# Variants of a minibinder against Leptospira dienelactone hydrolase

Target, dienelactone hydrolase from Leptospira: MNTDDLQITIHFQINRIQLSGDLVLPKNSKLMVILILDEKDEKFGQRFSLLNLKLNCAGIATLFLQDLLTSNEREIHANRSDDALLADRLVEVTKYLINREDTRDHKFAYLALSSSAERLFRAGFILSHDVDSIVLIGNGLPHSKLSLSAVPILNIIGGLDFYGIESNRSVLSKIQSPIKGIHYIPGSPSHFEDRGKWSQVTDVVLRWFESPNSRKIEFPELELL

Starting minibinder: PSISEIIEKLYVEKEDGEYWLILRARDGSAPSAWYVGDDNSSKEEVRRMARKALNIFLRLLGY

Here is the predicted structure of the unmutated complex.
């Protein structure tokens, strides 16, 4: 990460509450990834920070949201699963970035653990002109009451997480999206805890967000159906 | 490199009226599954989506 990059904590006033997030703006970035991590998933905190840094080093801007709830709200467990509330807050945070001079010229993407997917789907649908894609890490995609996403979805899951793979595929099959898929990390347990597995996750995420710089590869004729 | 040098398995499977492209690399890395259509999709639409999914898969492998 370049020392000339802007790195600040920003504070969002949303109605009667204030939220904060860590903003990093590399020079000439065109994509901002908003990383959302629920506090209950604190063991992923360092992992999300490593992913954040890898994205920044590749020239991708980030906003790392530690939570969409205040400390008081978080103590009420029903708020942690109130996807309508959390989606509305994510929309307001994203609209703030759309209107802020140094971030407004970006396209946006959302990244979270799969258990948070519903709020990402809702926010991405509302802001489909500004949000390019959604990345979901791990098992635990909830059954969605809203079966609609306006944007591409990538799910990254551990290759040994057999039940999680089947469950997530079943949920994804019911969500309308222009592109949706599951990418497996070979030999990985469900939380990517084995050596090197999280690094493979972060490589896949980076490649998803980077513009293709691949050589031309001739495609086989596909025998479909 | 050619597709055949990278890809071990490439096929479309149907499950509950939906078509999924299944992709597996020859080096045992990084399989993936991508939605490519349903019973209301034309064959041309499924092929177009499969081509998009294949491009994405190769990109996720670093190509």
């Amino acid at each position: 990460m370049n020392t000339d990059d802007l790195q600040i904590t920003i504070h969002f006033q949303i109605n009667r509450i204030q939220l904060s997030g860590d903003l990093v703006l590399p020079k000439n970035s065109k994509l901002m990834v908003i990383l959302i991590l629920d506090e209950k998933d604190e063991k992923f905190g360092q992992r999300f920070s490593l992913l954040n840094l890898k994205l920044n080093c590749a020239g991708i801007a980030t906003l790392f949201l530690q939570d969409l709830l205040t400390s008081n709200e978080r103590e009420i467990h029903a708020n942690r699963s109130d996807d309508a509330l959390l989606a509305d807050r994510l929309v307001e945070v994203t609209k703030y970035l759309i209107n802020r001079e140094d971030t407004r010229d970006h396209k946006f993407a959302y990244l979270a653990l799969s258990s948070s997917a519903e709020r990402l789907f809702r926010a991405g649908f509302i802001l489909s002109h500004d949000v390019d894609s959604i990345v979901l890490i791990g098992n635990g995609l909830p059954h969605s009451k809203l079966s609609l996403s306006a944007v591409p979805i990538l799910n990254i899951i551990g290759g040994l997480d057999f039940y999680g793979i089947e469950s997530n595929r079943s949920v994804l099959s019911k969500i309308q999206s222009p592109i949706k898929g599951i990418h497996y990390i070979p030999g990985s347990p469900s939380h990517f805890e084995d050596r090197g597995k999280w690094s493979q996750v972060t490589d896949v995420v980076l490649r998803w967000f980077e513009s293709p710089n691949s050589r031309k590869i001739e495609f086989p004729e596909l025998e479909l159906l | 490199p050619s597709i055949s040098e990278i890809i071990e398995k490439l096929y479309v499977e149907k499950e509950d009226g939906e078509y999924w492209l299944i992709l597996r690399a020859r080096d045992g890395s990084a399989p993936s599954a991508w939605y490519v259509g349903d019973d209301n999709s034309s064959k041309e639409e499924v092929r177009r989506m499969a081509r998009k999914a294949l491009n994405i898969f190769l990109r996720l492998l670093g190509y």

All structures and binding outcomes here are computed predictions, not measurements.

## Trial 1. E15T and F57R

Relative to the starting design, the initial reference, E15T with F57R is predicted to be very damaging. Binder Glu15 originally forms a salt bridge with target Arg169, and binder Phe57 rests against target His183. The variant cannot be placed reliably, so lost charge pairing and a poorly accommodated arginine are only possible causes.

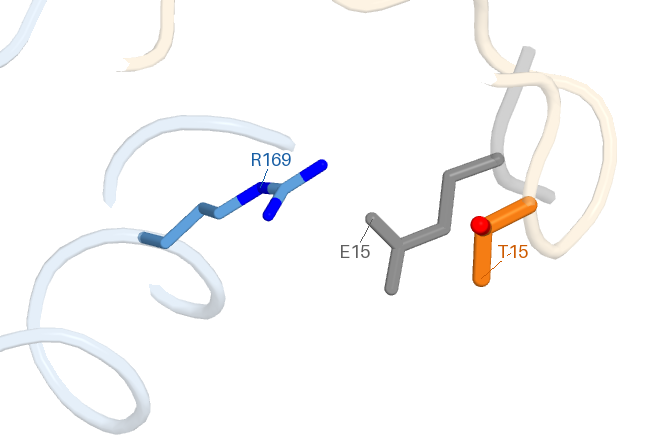
E15T beside target Arg169, with the old side chain gray, the new one orange and the target blue. Dashes in these pictures mark polar contacts in a single prediction; the text follows the consensus of the predictions, so the two can differ.

## Trial 2. P31A, W34F and L61R

With P31A, W34F and L61R, predicted binding is improved, and this variant becomes the reference. Binder Ala31 keeps the backbone hydrogen bond to target Tyr184. On the same strand, the smaller Phe34 retains target Leu154, Ile179 and Gly181 but loses Lys180 and Trp208. Binder position 61 remains marginal. The pose shifts, bringing binder Ile3 against target Glu221 and Leu222, but no single replacement can be credited.

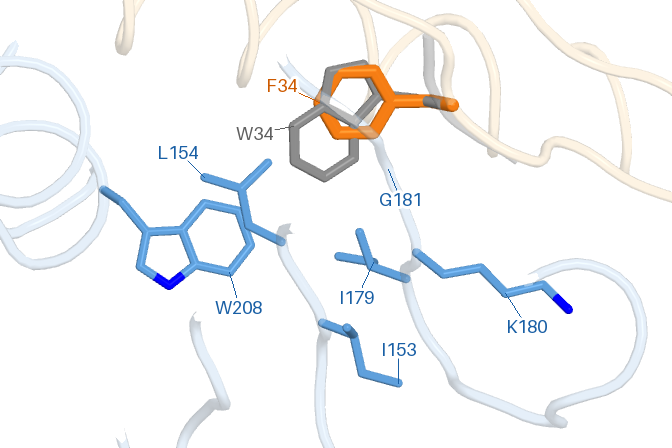
W34F among target Leu154, Ile179, Lys180, Gly181 and Trp208.

## Trial 3. A31R and I56Y

Computed binding goes down with A31R and I56Y. Binder Arg31 preserves the contacts with target Tyr184. In the binder helix, Tyr56 still meets target Ile179 and Trp208 and adds Pro152. Its bulk may drive the accompanying shift in pose, which rearranges the binder's N-terminal contacts.

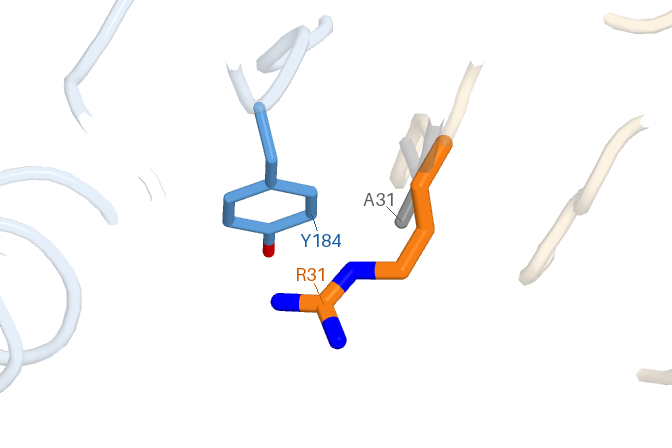
A31R next to target Tyr184.

## Trial 4. E18L, A31I and L60W

Together, E18L, A31I and L60W are predicted to be very harmful. Binder positions 18 and 31 keep their partners. Binder Leu60 sits among target Leu154, His183, Val204, Arg207 and Trp208, whereas tryptophan loses Leu154 and makes different hydrogen bonds. This largely hydrophobic pocket probably fits leucine better than a broad ring.

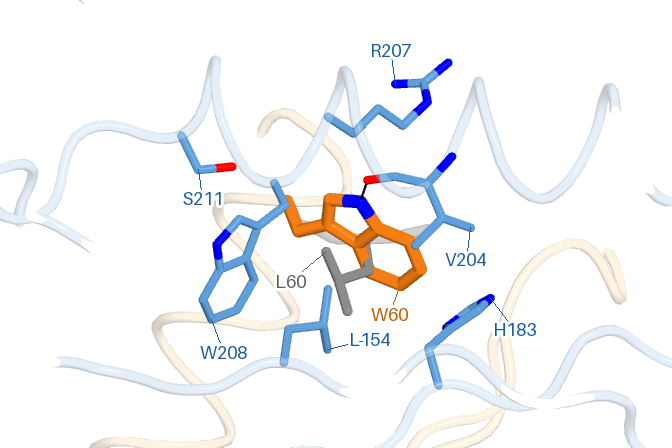
L60W with target Leu154, His183, Val204, Arg207, Trp208 and Ser211.

## Trial 5. A33I and F57L

A33I and F57L sharply reduce predicted binding. Binder Ile33 keeps the backbone hydrogen bond to target Ile182 and adds packing there and on Arg169, while binder Leu57 almost loses target His183. The pose moves, perhaps reflecting crowding at the paired strands or the missing aromatic ring.

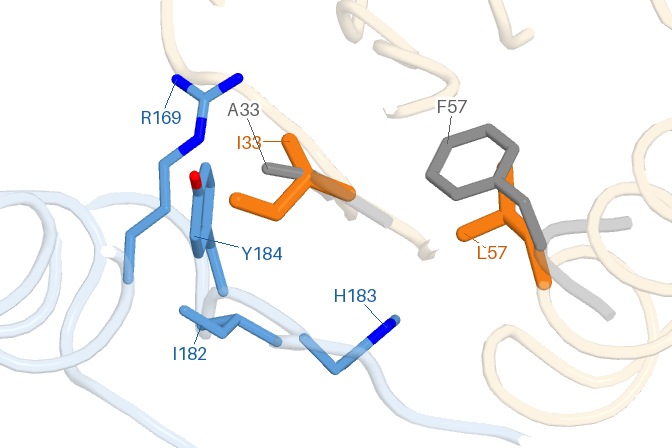
A33I and F57L near target Arg169, Ile182 and His183.

## Trial 6. R51I and I56W

After R51I and I56W, computed binding falls steeply. Binder Arg51 lies against target Leu222 and Leu225, but the shorter isoleucine only grazes target Phe219. Binder Trp56 reaches target Pro152 in a shifted pose, as tyrosine does, suggesting that large rings here displace the helix.

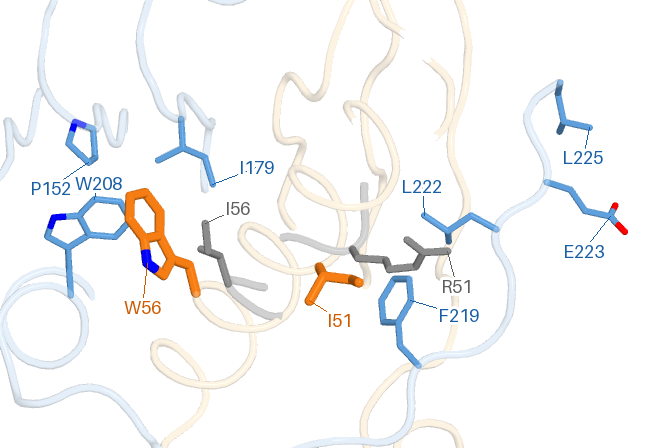
I56W and R51I with target Pro152, Ile179, Trp208, Phe219, Leu222 and Leu225.

## Trial 7. E15H and N55D

The pair E15H and N55D is predicted to be harmful. Binder Glu15 only brushes target Arg169 in this reference, while binder Asn55 hydrogen-bonds to target Arg215. Neither new residue holds a lasting contact, even though aspartate could in principle pair with arginine. The lost hydrogen bond may contribute.

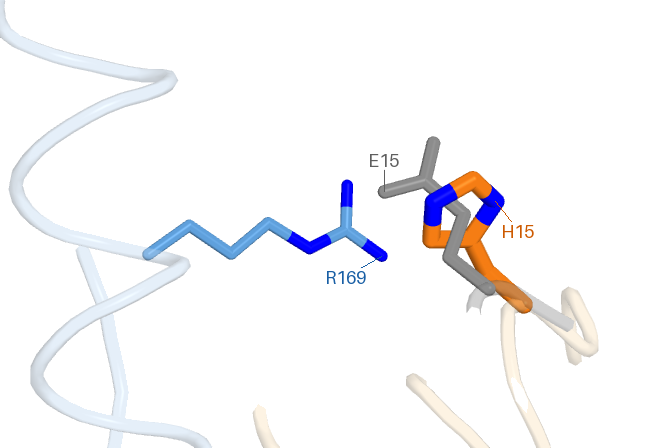
E15H near target Arg169.

## Trial 8. A31F and Y35Q

Predicted binding is greatly reduced by A31F with Y35Q. Both binder positions keep their backbone hydrogen bonds, to target Tyr184 and Lys180 respectively, and glutamine adds a hydrogen bond to the latter. Some of the binder's N-terminal packing disappears, but the local contacts do not explain the decline.

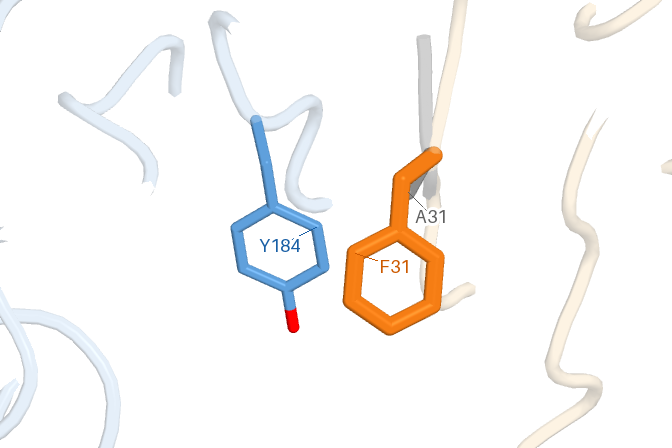
A31F against target Tyr184.

## Trial 9. S2W, S32H and A33L

The replacements S2W, S32H and A33L are predicted to be severely damaging. In the reference, binder Ser2 is peripheral, Ser32 hydrogen-bonds to target His183, and Ala33 pairs with the backbone of target Ile182. The variant has no dependable pose. Larger side chains at 32 and 33 might obstruct strand pairing.

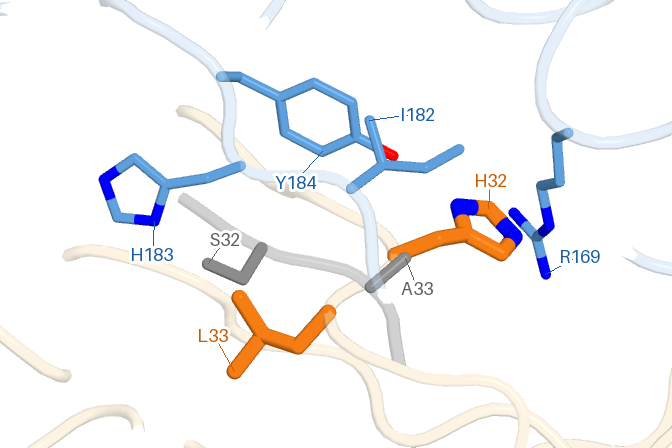
A33L and S32H, overlaid on the reference pose, near target Arg169, Ile182 and His183.

## Trial 10. I6N, E13K and R47Y

Combining I6N, E13K and R47Y lowers computed binding. Polar Asn6 gives up the binder's hydrophobic contact from this position to target Phe219. Binder Lys13 puts a positive charge beside target Arg169 in place of a salt bridge. Either could be costly, while binder position 47 trades target Leu225 for Leu222.

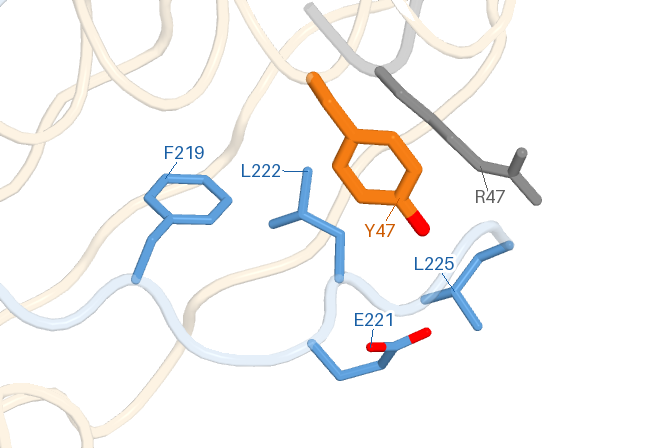
R47Y with target Phe219, Glu221, Leu222 and Leu225.

## Trial 11. F57W and R59K

With F57W and R59K, predicted binding is reduced. Binder Trp57 keeps little of phenylalanine's contact with target His183. Binder Lys59 retains target Pro212 and adds hydrogen bonds to the backbone of target Trp208 and Glu210. These look favorable, making position 57 the likelier liability.

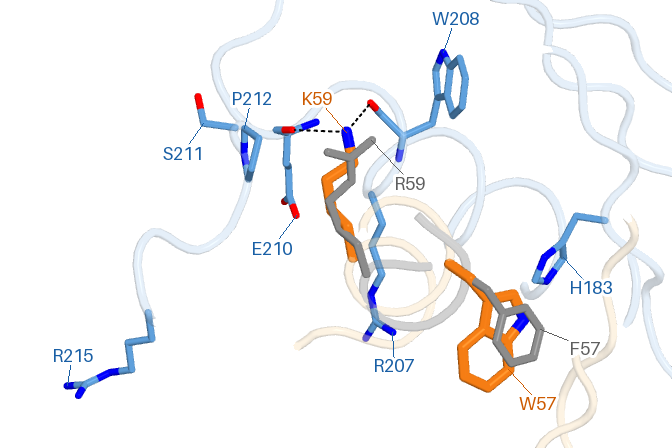
R59K and F57W near target His183, Trp208, Glu210 and Pro212.

## Trial 12. I3H and E13F

Computed binding goes far down with I3H and E13F. Binder Ile3 touches target Phe219, Glu221 and Leu222, whereas histidine keeps only Phe219 and loses a backbone hydrogen bond. Binder Phe13 cannot form the salt bridge to target Arg169. Both losses plausibly matter.

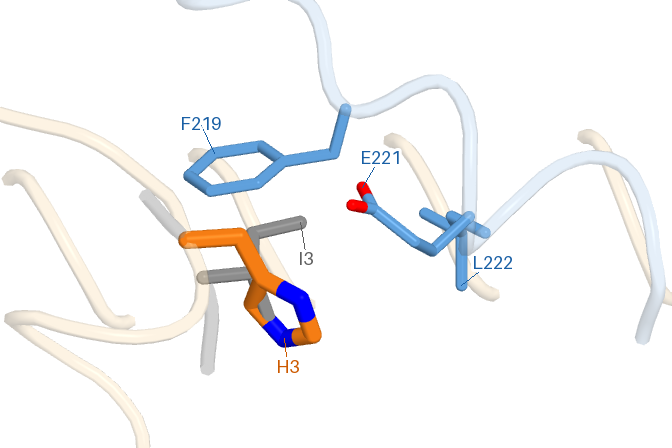
I3H beside target Phe219, Glu221 and Leu222.

## Trial 13. P1M, A30S and Y63L

P1M, A30S and Y63L are jointly predicted to be damaging. At the binder's ends, Pro1 rests on target Ile217 and Tyr63 on target Phe219, and their replacements make only glancing contacts. Binder position 30 stays marginal, so looser coverage of this hydrophobic target loop is the likelier explanation.

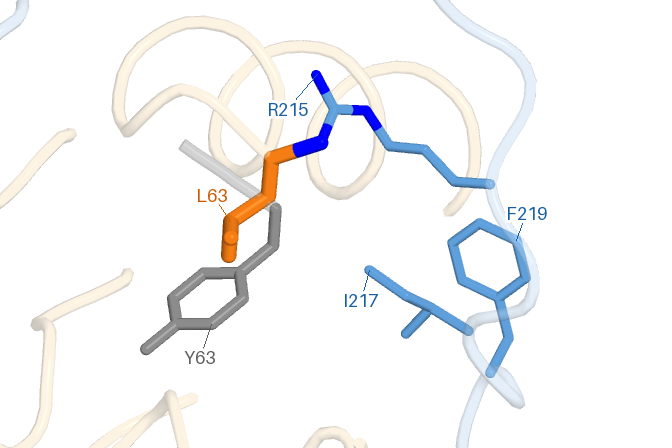
Y63L near target Arg215, Ile217 and Phe219.

## Trial 14. E13D, I56V and L60V

E13D, I56V and L60V reduce predicted binding by a wide margin. Each shortens a binder side chain. Asp13 keeps its charge but no longer holds target Arg169, and Val60 retains only Trp208 of its target pocket. Val56 preserves both partners, so insufficient reach at 13 and 60 probably matters more.

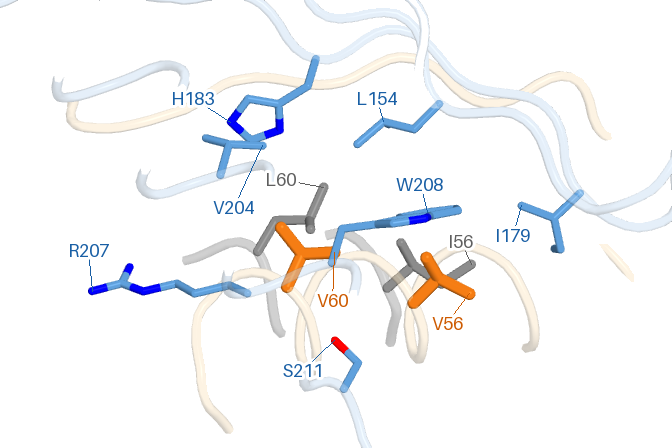
L60V and I56V among target Leu154, Ile179, His183, Val204, Arg207 and Trp208.

## Trial 15. E18H and F34W

E18H with F34W is predicted to be advantageous, and both pass into the new reference. Binder His18 touches target Ser173, as glutamate does. Trp34, the binder's starting residue, regains target Lys180 and Trp208, and binder Trp20 gains contact with target Leu172 and a hydrogen bond to Ser173. Fuller packing by the larger ring at 34 is a plausible cause, although its effect is not isolated.

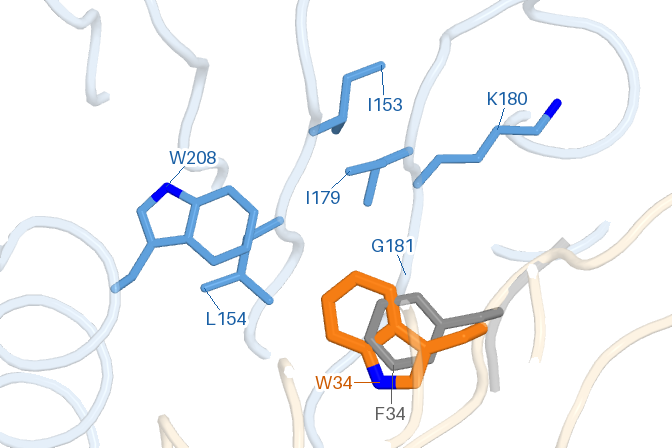
F34W among target Leu154, Ile179, Lys180, Gly181 and Trp208.

## Trial 16. W20S and Y35S

Under W20S and Y35S, computed binding drops heavily. Binder Trp20 spans Arg169, Leu172 and Ser173 on a target helix, where serine offers just a hydrogen bond to Arg169. Binder Ser35 keeps its backbone pairing with target Lys180 but loses Ser173, and binder Glu15 loses its salt bridge. Small polar groups apparently cannot substitute for the aromatic cover.

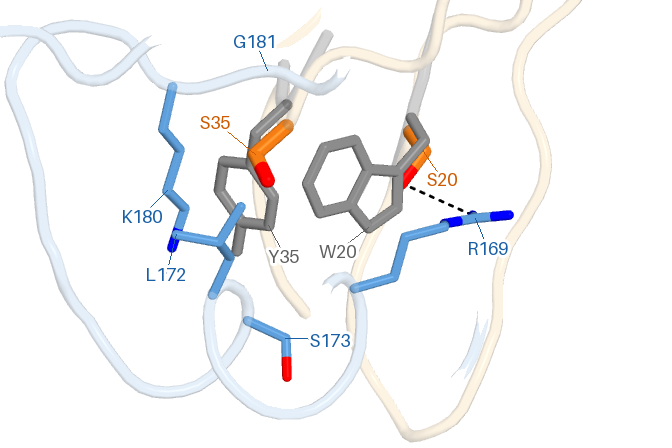
W20S and Y35S with target Arg169, Leu172, Ser173 and Lys180.

## Trial 17. R24E and R59K

R24E and R59K together are predicted to be helpful, and both are kept. Binder position 24 has no persistent target contact either way. Binder Arg59 only skims the target, whereas Lys59 lies against target Trp208 and hydrogen-bonds to the backbone of Trp208 and Glu210. Those bonds may help, but they also appear in trial 11, and a longer-range charge effect of R24E cannot be excluded.

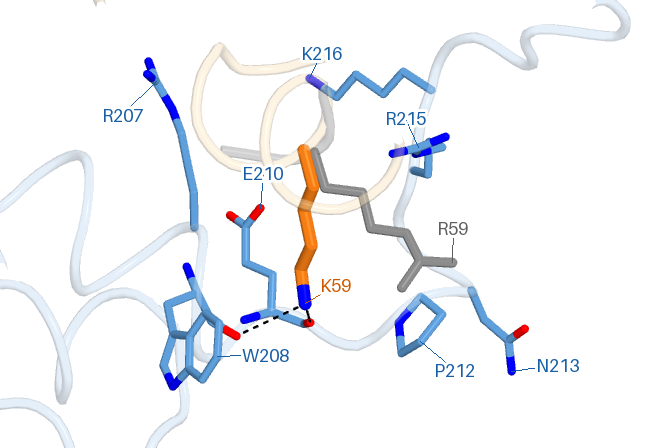
R59K near target Arg207, Trp208, Glu210 and Pro212.

## Final design and target preferences

The trial 17 variant ranks highest: PSISEIIEKLYVEKEDGHYWLILEARDGSAASAWYVGDDNSSKEEVRRMARKALNIFLKLRGY

It differs from the start by E18H, R24E, P31A, R59K and L61R. Its interface is confidently modelled, and its predicted binding is greatly improved over the start.

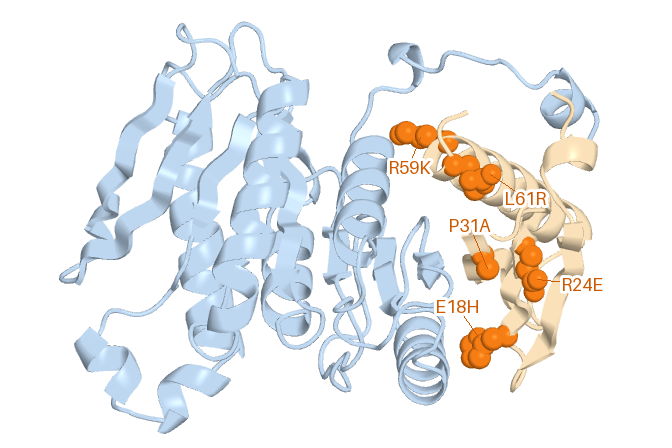
The final complex, with the target pale blue, the binder pale orange and side chains that differ from the start as orange spheres.

The predictions favor a binder strand whose positions 31, 33 and 35 pair with the backbone of target Tyr184, Ile182 and Lys180, with small side chains at 31 to 33 and tyrosine at 35. Alongside it, binder Trp34 and the medium-sized aliphatic Ile56 and Leu60 cover the hydrophobic surface around target Leu154, Ile179 and Trp208, while binder Phe57 meets target His183.

Around this core, the favored binder has tryptophan at 20 against the target helix, glutamates at 13 and 15 to reach target Arg169, and hydrogen-bonding Asn55 and Lys59. Its nonpolar or aromatic Pro1, Ile3, Ile6 and Tyr63 cover the target stretch from Ile217 to Leu222.

The predictions disfavor bulk at binder positions 31 to 33, large rings at 56 or 60, a shorter side chain at 60, loss of charge or reach at 13, and replacement of Trp20, Tyr35 or Phe57. Because every trial combines replacements, these preferences for individual positions remain inferences.